The target was YajD, a putative HNH nuclease from Lentilactobacillus.

Target sequence, possibly one domain of the protein: MIMHECSHVGCTELIPFNVRYCEKHKKQKAHEVIQSHKRNDKFWGFYQSQQWRKTRNAYMDGHPWCEECLRNGRHKLATSVDHIKPLKLCDENEQLSFDNLQSLCPSCHNYKTRQEQKSYINK

The starting minibinder, 88 residues long: MVSDEEIEEFLDILDSLSKEERDMVLQLAIRRFKKDPKLVKFVKKLLKTYGKGDRKEYKRLIRKIAKNEKAFFKMFGWAKQLKKHREQ

Predicted structure:
């Protein structure tokens, strides 16, 4: 079997040539990715929570249609569940309330995200 | 058990929807409940025949579909959502 050294600087662990990192450095790299996400999204923990996942799944199960498309006379399946009032502006009662959720297709989700970013920048 | 009244109500909702809207509900059920091939068989038959048959035939197919209570009530809710948005 062809072996090479782990690609982490200074590591001499021999691993199969089709693997980039040894198990130690593979775990270290995965941890670094997780920490990067936490730094870039202060609400990351909320979106990873079991409460959110259960709420999102329950909402999507009953609301499979993109609601923005429906309002515009179009019919598309949703792929995500968004807050109508942004999470950062929600009190405790609004974070998981179905009244503050909507199902969106990828195009409508991306459009909403871009508009929210523009509004924040131009405020 | 799904009652005859619930089946009649579902039929009324399907009649109120456009063909596109009815097809969306039925095709979503085929996708979501693909692990139940008997259900899928009857949903596919309903998809093919709606508008070409009569209410008695549709009701018979829906009774077969309704043996899966979970699937029936999900389809019912999905159709209700489409009807609600049409009225707004």
């Amino acid at each position: 079997m062809i072996m090479h050294e782990c690609s982490h600087v200074g590591c001499t662990e021999l691993i199969p040539f089709n693997v980039r990192y040894c198990e130690k450095h593979k775990k270290q790299k995965a941890h670094e990715v997780i920490q990067s996400h936490k730094r870039n999204d202060k609400f990351w923990g909320f979106y990873q929570s079991q409460q959110w996942r259960k709420t999102r799944n329950a909402y999507m199960d009953g609301h499979p249609w993109c609601e923005e498309c429906l309002r515009n006379g179009r019919h598309k399946l949703a792929t995500s569940v968004d807050h109508i009032k942004p999470l950062k502006l929600c009190d405790e009662n609004e974070q998981l309330s179905f009244d503050n959720l909507q199902s969106l297709c990828p195009s409508c989700h991306n459009y909403k995200t871009r508009q929210e970013q523009k509004s924040y920048i131009n405020k | 058990m799904v009652s005859d009244e619930e089946i009649e109500e579902f039929l009324d909702i399907l009649d109120s929807l456009s063909k596109e809207e009815r097809d969306m509900v039925l095709q979503l059920a085929i996708r979501r409940f693909k692990k139940d091939p008997k259900l899928v068989k009857f949903v596919k038959k309903l998809l093919k025949t709606y508008g070409k048959g009569d209410r008695k035939e549709y009701k018979r197919l829906i009774r077969k579909i309704a043996k899966n209570e979970k699937a029936f009530f999900k389809m019912f809710g999905w159709a209700k959502q489409l009807k609600k948005h049409r009225e707004q």

The site ran from a helix carrying the target's acidic D61 through loops displaying P64, W65, H75 and L77, with the helical L70 nearby. The binder faced it with helices 2 and 5. All structures and binding effects described here were computed, not measured. Each round made one replacement in the baseline, the best design up to that point.

The first round, H85I in binder helix 5, brought a predicted loss. Histidine had rested against the target's L70, while with isoleucine the complex could not be modelled reliably. A hydrophobic neighbour evidently did not guarantee that a more hydrophobic side chain would fit.

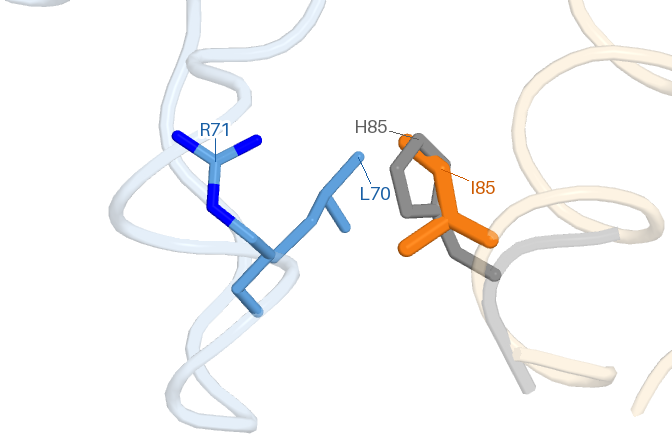
H85I near the target's L70 and R71, with the old side chain in gray, the new one in orange and target residues in blue. Only one of the repeated predictions is pictured each time, with dashes for its possible hydrogen bonds; a bond that most other predictions lack is treated as absent in the text.

Q81Y, in the same helix, left predicted binding about the same. Glutamine had touched the target's W65, and tyrosine reached H63 and L70 as well. However, the binder's E21 and L28 lost touch with target H75 and L77, and its W78 lost a backbone hydrogen bond to W65. These changes may have cancelled out, and glutamine stayed.

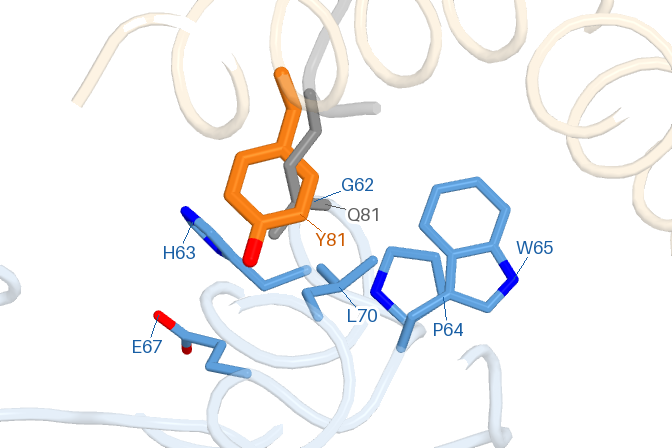
Q81Y with the target's H63, W65 and L70.

In helix 2, V25A made no appreciable difference to the modelled interaction. Both side chains only grazed the target's W65, so trimming valine probably removed little. A new hydrogen bond from binder Q81 to the backbone of target G62 came without any clear benefit, and valine was retained.

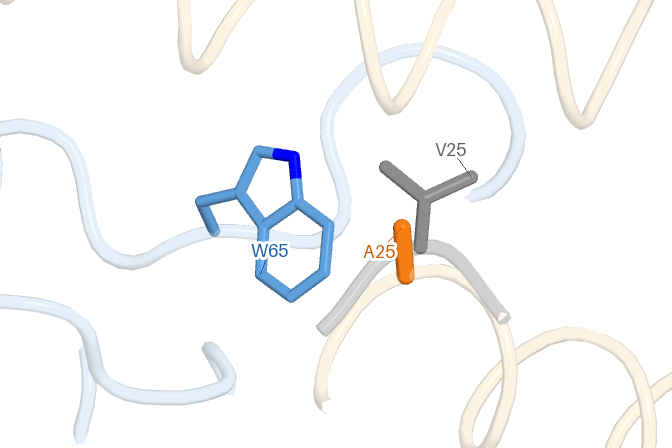
V25A beside the target's W65.

Next door, M24V was predicted to impair binding. Methionine had lain against the target's W65 and H75, and valine yielded no dependable structure of the complex. A short, branched side chain may have been unable to reach both rings.

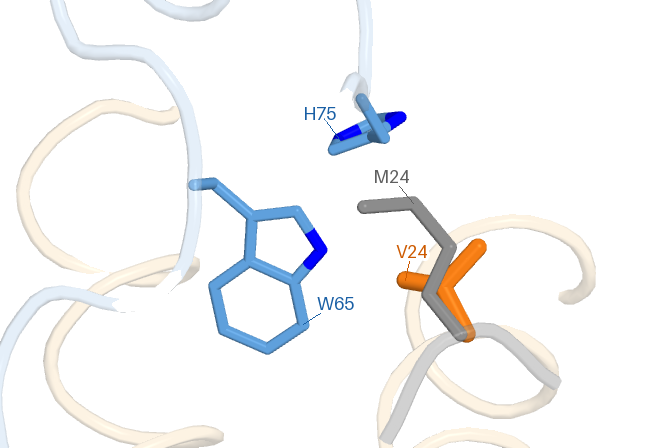
M24V with the target's W65 and H75.

Predicted binding was also weaker with M24L, and again the binder's placement was uncertain. Leucine is closer to methionine in size, so hydrophobic bulk alone seemed insufficient. Methionine's flexible, unbranched chain may have been what fitted it to the target's W65 and H75.

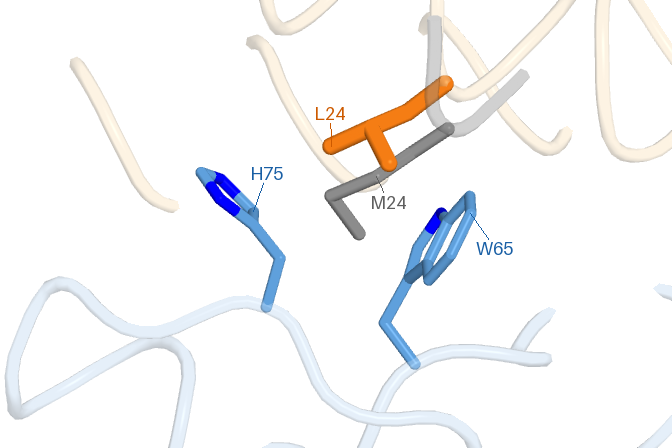
M24L next to the target's W65 and H75.

L28K, a turn further along helix 2, was roughly neutral in the prediction and was not adopted. Leucine had contacted the target's P64, W65 and L77. Lysine kept P64 and W65, presumably through its hydrocarbon stem, while hydrogen bonds from helix 5 rearranged. Leucine's particular packing therefore looked dispensable.

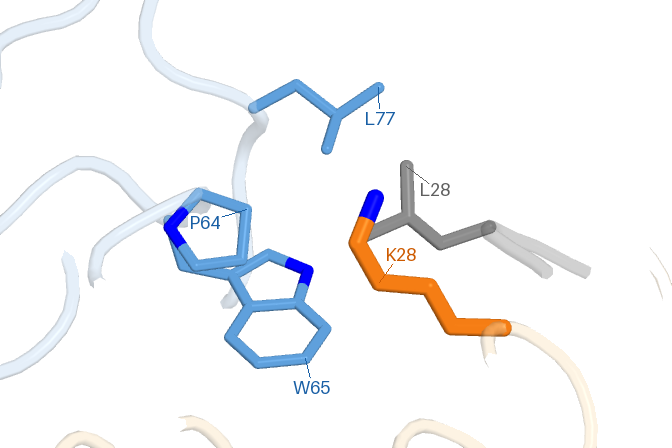
L28K with the target's P64, W65 and L77.

With K74L in helix 5, the modelled interaction got stronger. Lysine had both leaned on the target's D61 and formed a salt bridge with it, whereas leucine kept only the packing. Meanwhile binder Q81 gained hydrogen bonds to target W65 and the G62 backbone, and binder L82 reached target H75. Exposed salt bridges often contribute little because water competes for both charges, and leucine may have let the helix seat better. K74L entered the baseline.

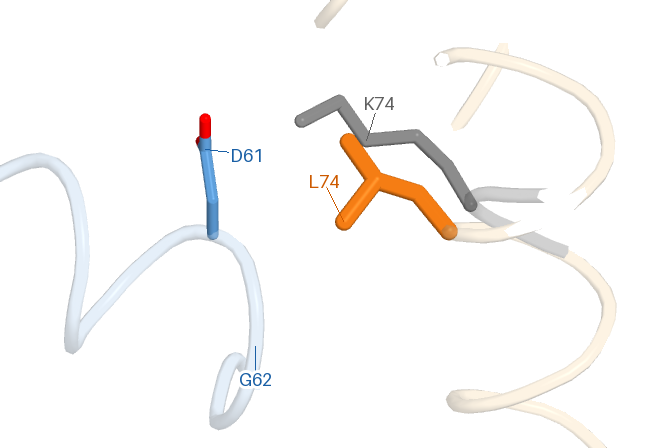
K74L beside the target's D61 and G62.

On this new baseline, L28F produced a predicted loss. Phenylalanine kept leucine's contacts with the target's P64 and L77 but exchanged W65 for M60. Although binder M24 and R31 picked up contacts, the rigid ring may have been too bulky to settle beside W65.

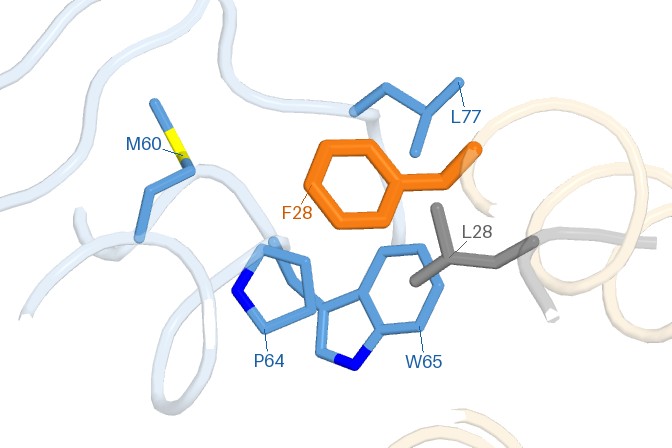
L28F among the target's M60, P64, W65 and L77.

Q81Y was then tried with K74L present, and predicted binding was far weaker. Tyrosine again touched the target's H63, W65 and L70, but this time it replaced a glutamine that hydrogen-bonded to W65 and the G62 backbone. Binder E21 and V25 also lost contacts. The replacement had been harmless earlier, probably because glutamine was then doing less: the effect of a change can depend on the design around it.

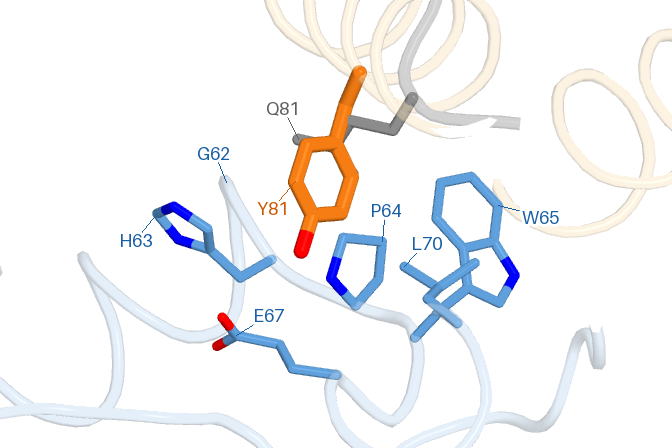
Q81Y with the target's G62, H63, W65 and L70.

R32E, in helix 2, caused a large predicted loss. Arginine had formed a salt bridge with the target's D61, while glutamate made no lasting contact with the target, and the contacts of binder Q81 shifted. The reversal likely cost twice, removing the remaining charge partner of D61 and putting a like charge near it.

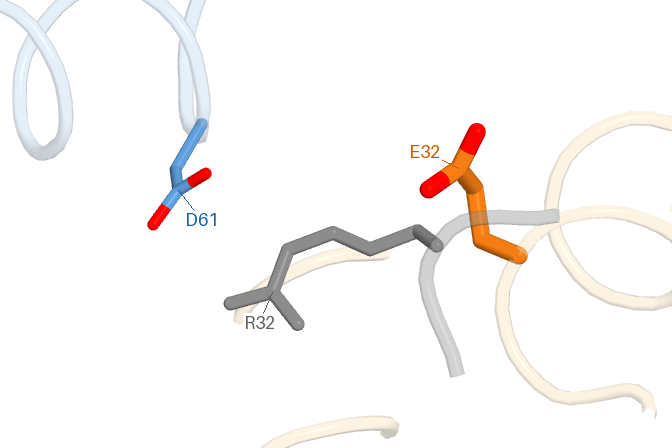
R32E and the target's D61.

The modelled interaction got much weaker with L74F. Leucine had sat against the target's D61, but phenylalanine left no trustworthy bound arrangement to inspect. Simple hydrophobicity thus seemed not to explain leucine's advantage, and the larger ring may not have fitted.

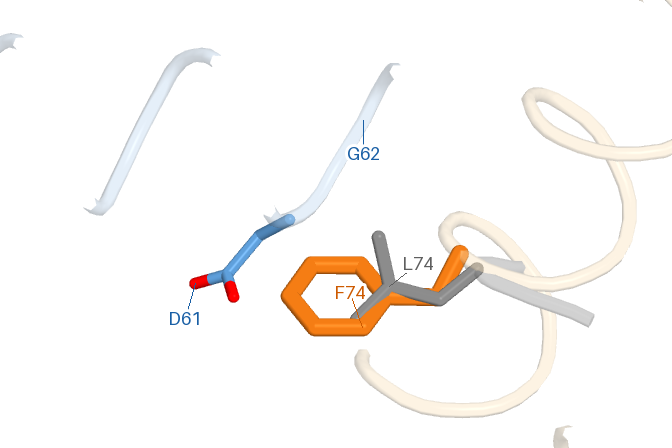
L74F near the target's D61 and G62.

L74R, too, was predicted to impair binding severely. Arginine kept the packing on the target's D61 and restored a salt bridge, yet binder V25 and L82 lost contacts and Q81 lost its hydrogen bond to target W65. Since leucine had outperformed lysine, phenylalanine and arginine, a compact nonpolar shape appeared to matter more here than charge pairing.

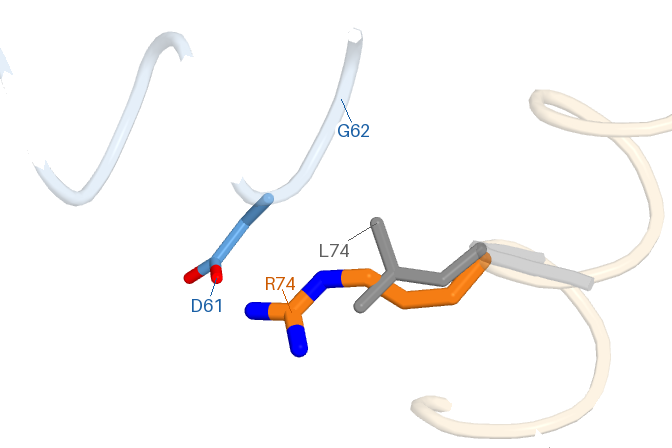
L74R with the target's D61 and G62.

Further along helix 5, L82S gave a large predicted loss. Leucine had bridged the target's W65 and H75, and with serine no convincing complex emerged. A small polar side chain probably left those rings without the nonpolar cover that leucine supplied.

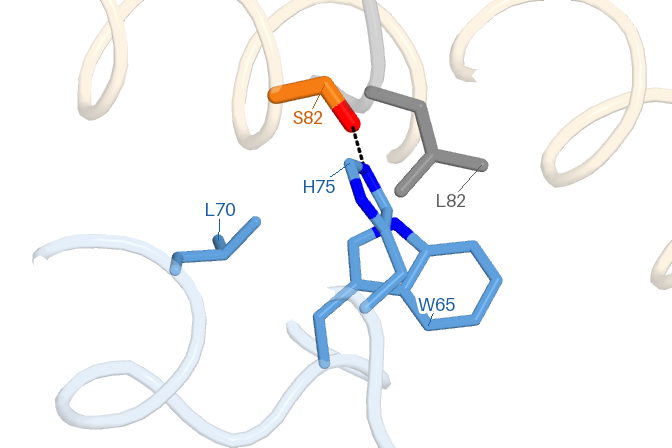
L82S with the target's W65, L70 and H75.

Predicted binding fell sharply with M24K, which also left the binding geometry unresolved. Lysine is flexible and unbranched like methionine, but it would bring a charge to where methionine met the target's W65 and H75. Together with the valine and leucine results, this suggested a need for both methionine's shape and its nonpolar character.

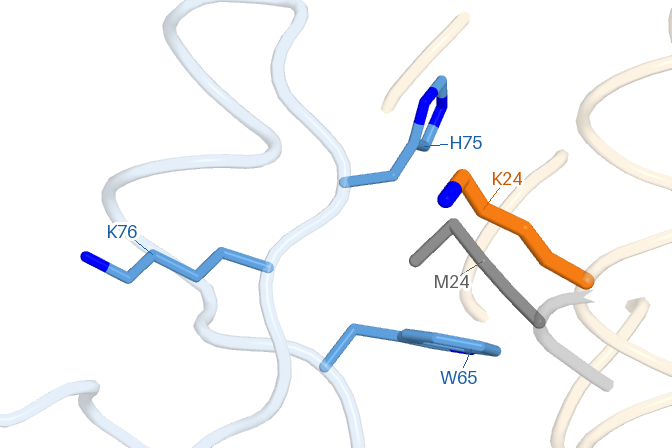
M24K near the target's W65, H75 and K76.

Q81W weakened the modelled interaction. Tryptophan lay against the target's W65 and L70 but gave up glutamine's hydrogen bonds to W65 and the G62 backbone, and binder E21, V25 and L28 each lost a contact. As with tyrosine on this baseline, added aromatic surface apparently could not make up for a well-placed amide.

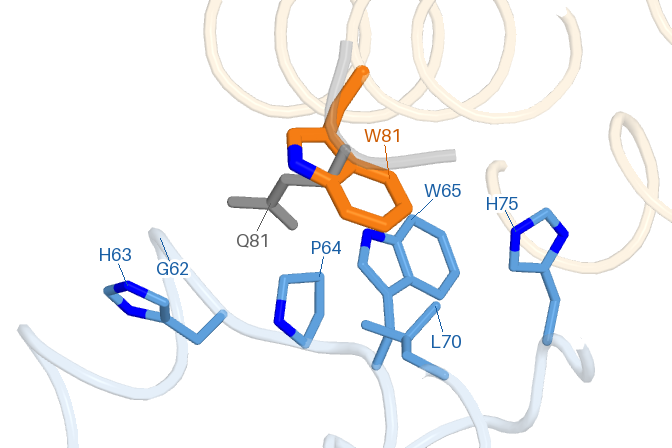
Q81W with the target's G62, W65 and L70.

L28A brought a predicted gain. Of leucine's partners on the target, P64, W65 and L77, alanine kept only W65. Binder R31, however, now rested on target L77 and hydrogen-bonded to the A78 backbone, and binder E20 touched target H75, while some helix 5 contacts were lost. That hydrogen bond had also appeared with L28F and Q81W, so it could hardly explain the gain alone. With lysine neutral and phenylalanine unfavourable, the plausible reading was that less bulk let helix 2 settle better. The baseline now carried K74L and L28A.

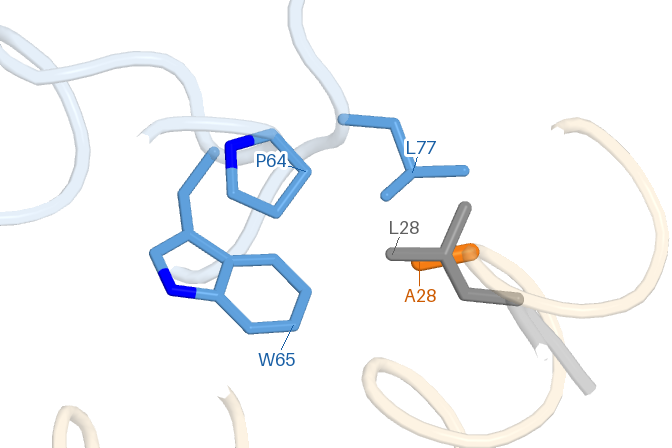
L28A with the target's P64, W65 and L77.

Predicted binding was stronger with E21D, also in helix 2. Glutamate had merely touched the target's H75, while aspartate, one methylene shorter, hydrogen-bonded to it as well. Binder E20 let go of H75, but in helix 5, Q81 and L82 regained target W65 and H75, respectively, and H85 reached target G73. The shorter chain may have held its carboxylate at a better distance from the histidine ring. E21D joined the baseline.

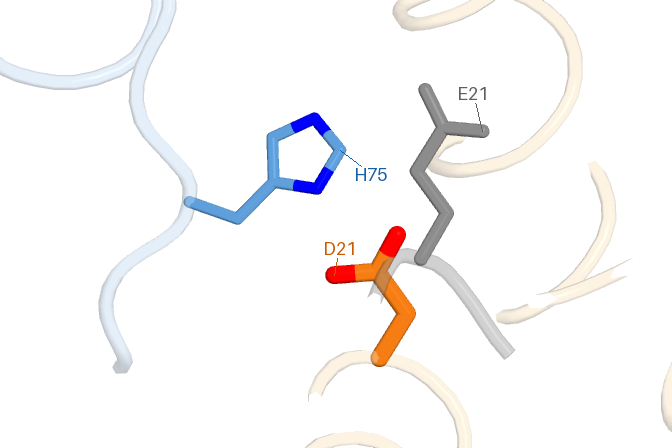
E21D beside the target's H75.

D21S resulted in a predicted loss. Serine still hydrogen-bonded to the target's H75 but lacked aspartate's packing against it, and binder R86 lost its own contact with that ring. A hydrogen bond alone seemed insufficient, and aspartate's extra size or its charge may have contributed.

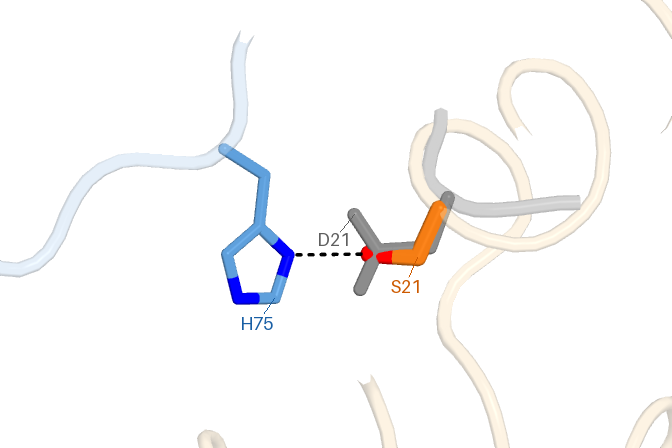
D21S beside the target's H75.

K70R, in binder helix 5, left predicted binding essentially unchanged. Lysine had only brushed the target's D61, and arginine formed a salt bridge with it. With binder R32 already paired to that aspartate, another positive partner may have had little to add, and lysine remained.

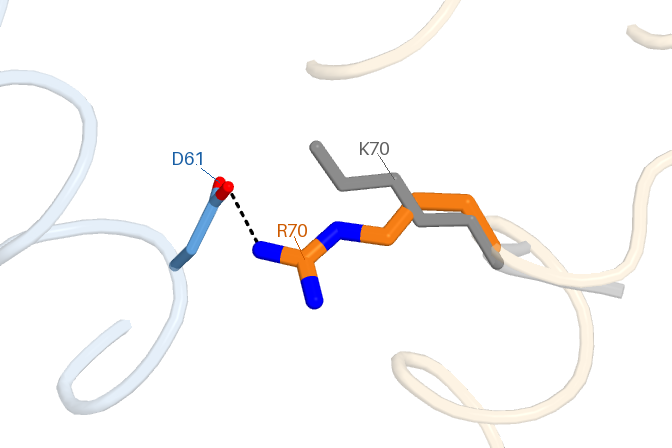
K70R and the target's D61.

The best design overall combined E21D, L28A and K74L. Its predicted binding was far stronger than that of the starting design, and its interface was modelled with confidence.

Final sequence: MVSDEEIEEFLDILDSLSKEDRDMVLQAAIRRFKKDPKLVKFVKKLLKTYGKGDRKEYKRLIRKIAKNEKAFFLMFGWAKQLKKHREQ

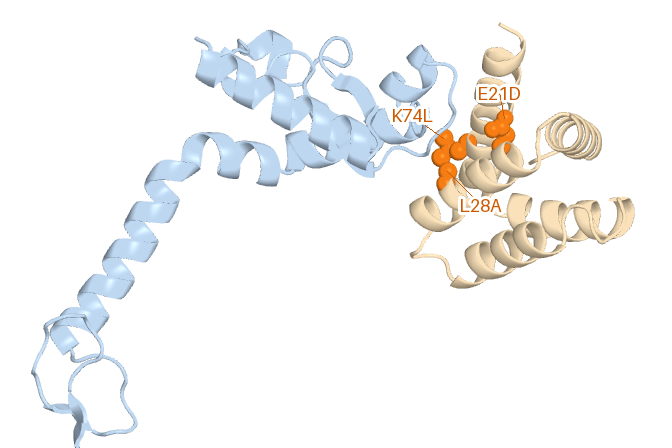
The final complex, with the target in pale blue, the binder in pale orange and the side chains that differ from the start as orange spheres.

Taken together, the predictions favored a binder that covered the target's W65 and H75 with well-fitted nonpolar side chains: methionine at binder position 24 and leucine at 82. Around these, they favored aspartate at 21 to touch and hydrogen-bond to target H75, glutamine at 81 to hydrogen-bond to target W65 and the G62 backbone, and histidine over isoleucine at 85, beside target L70 and H75. Binder W78 lay against target P64 and W65, and binder R31 against target L77, but neither was replaced, so their importance went untested.

At the target's D61, the preferred arrangement was a salt bridge from binder R32 and simple packing from leucine at 74. Alanine did best at binder position 28, while the replacements tried at 25 and 70 mattered little. The predictions argued against aromatic rings at binder positions 28 and 74, and at 81 once glutamine had its hydrogen bonds. They also disfavored positive charge at 74, negative charge at 32, branching or charge at 24, and serine in place of D21 or L82. Across this site, they rewarded a side chain's fit more than its size or an extra salt bridge.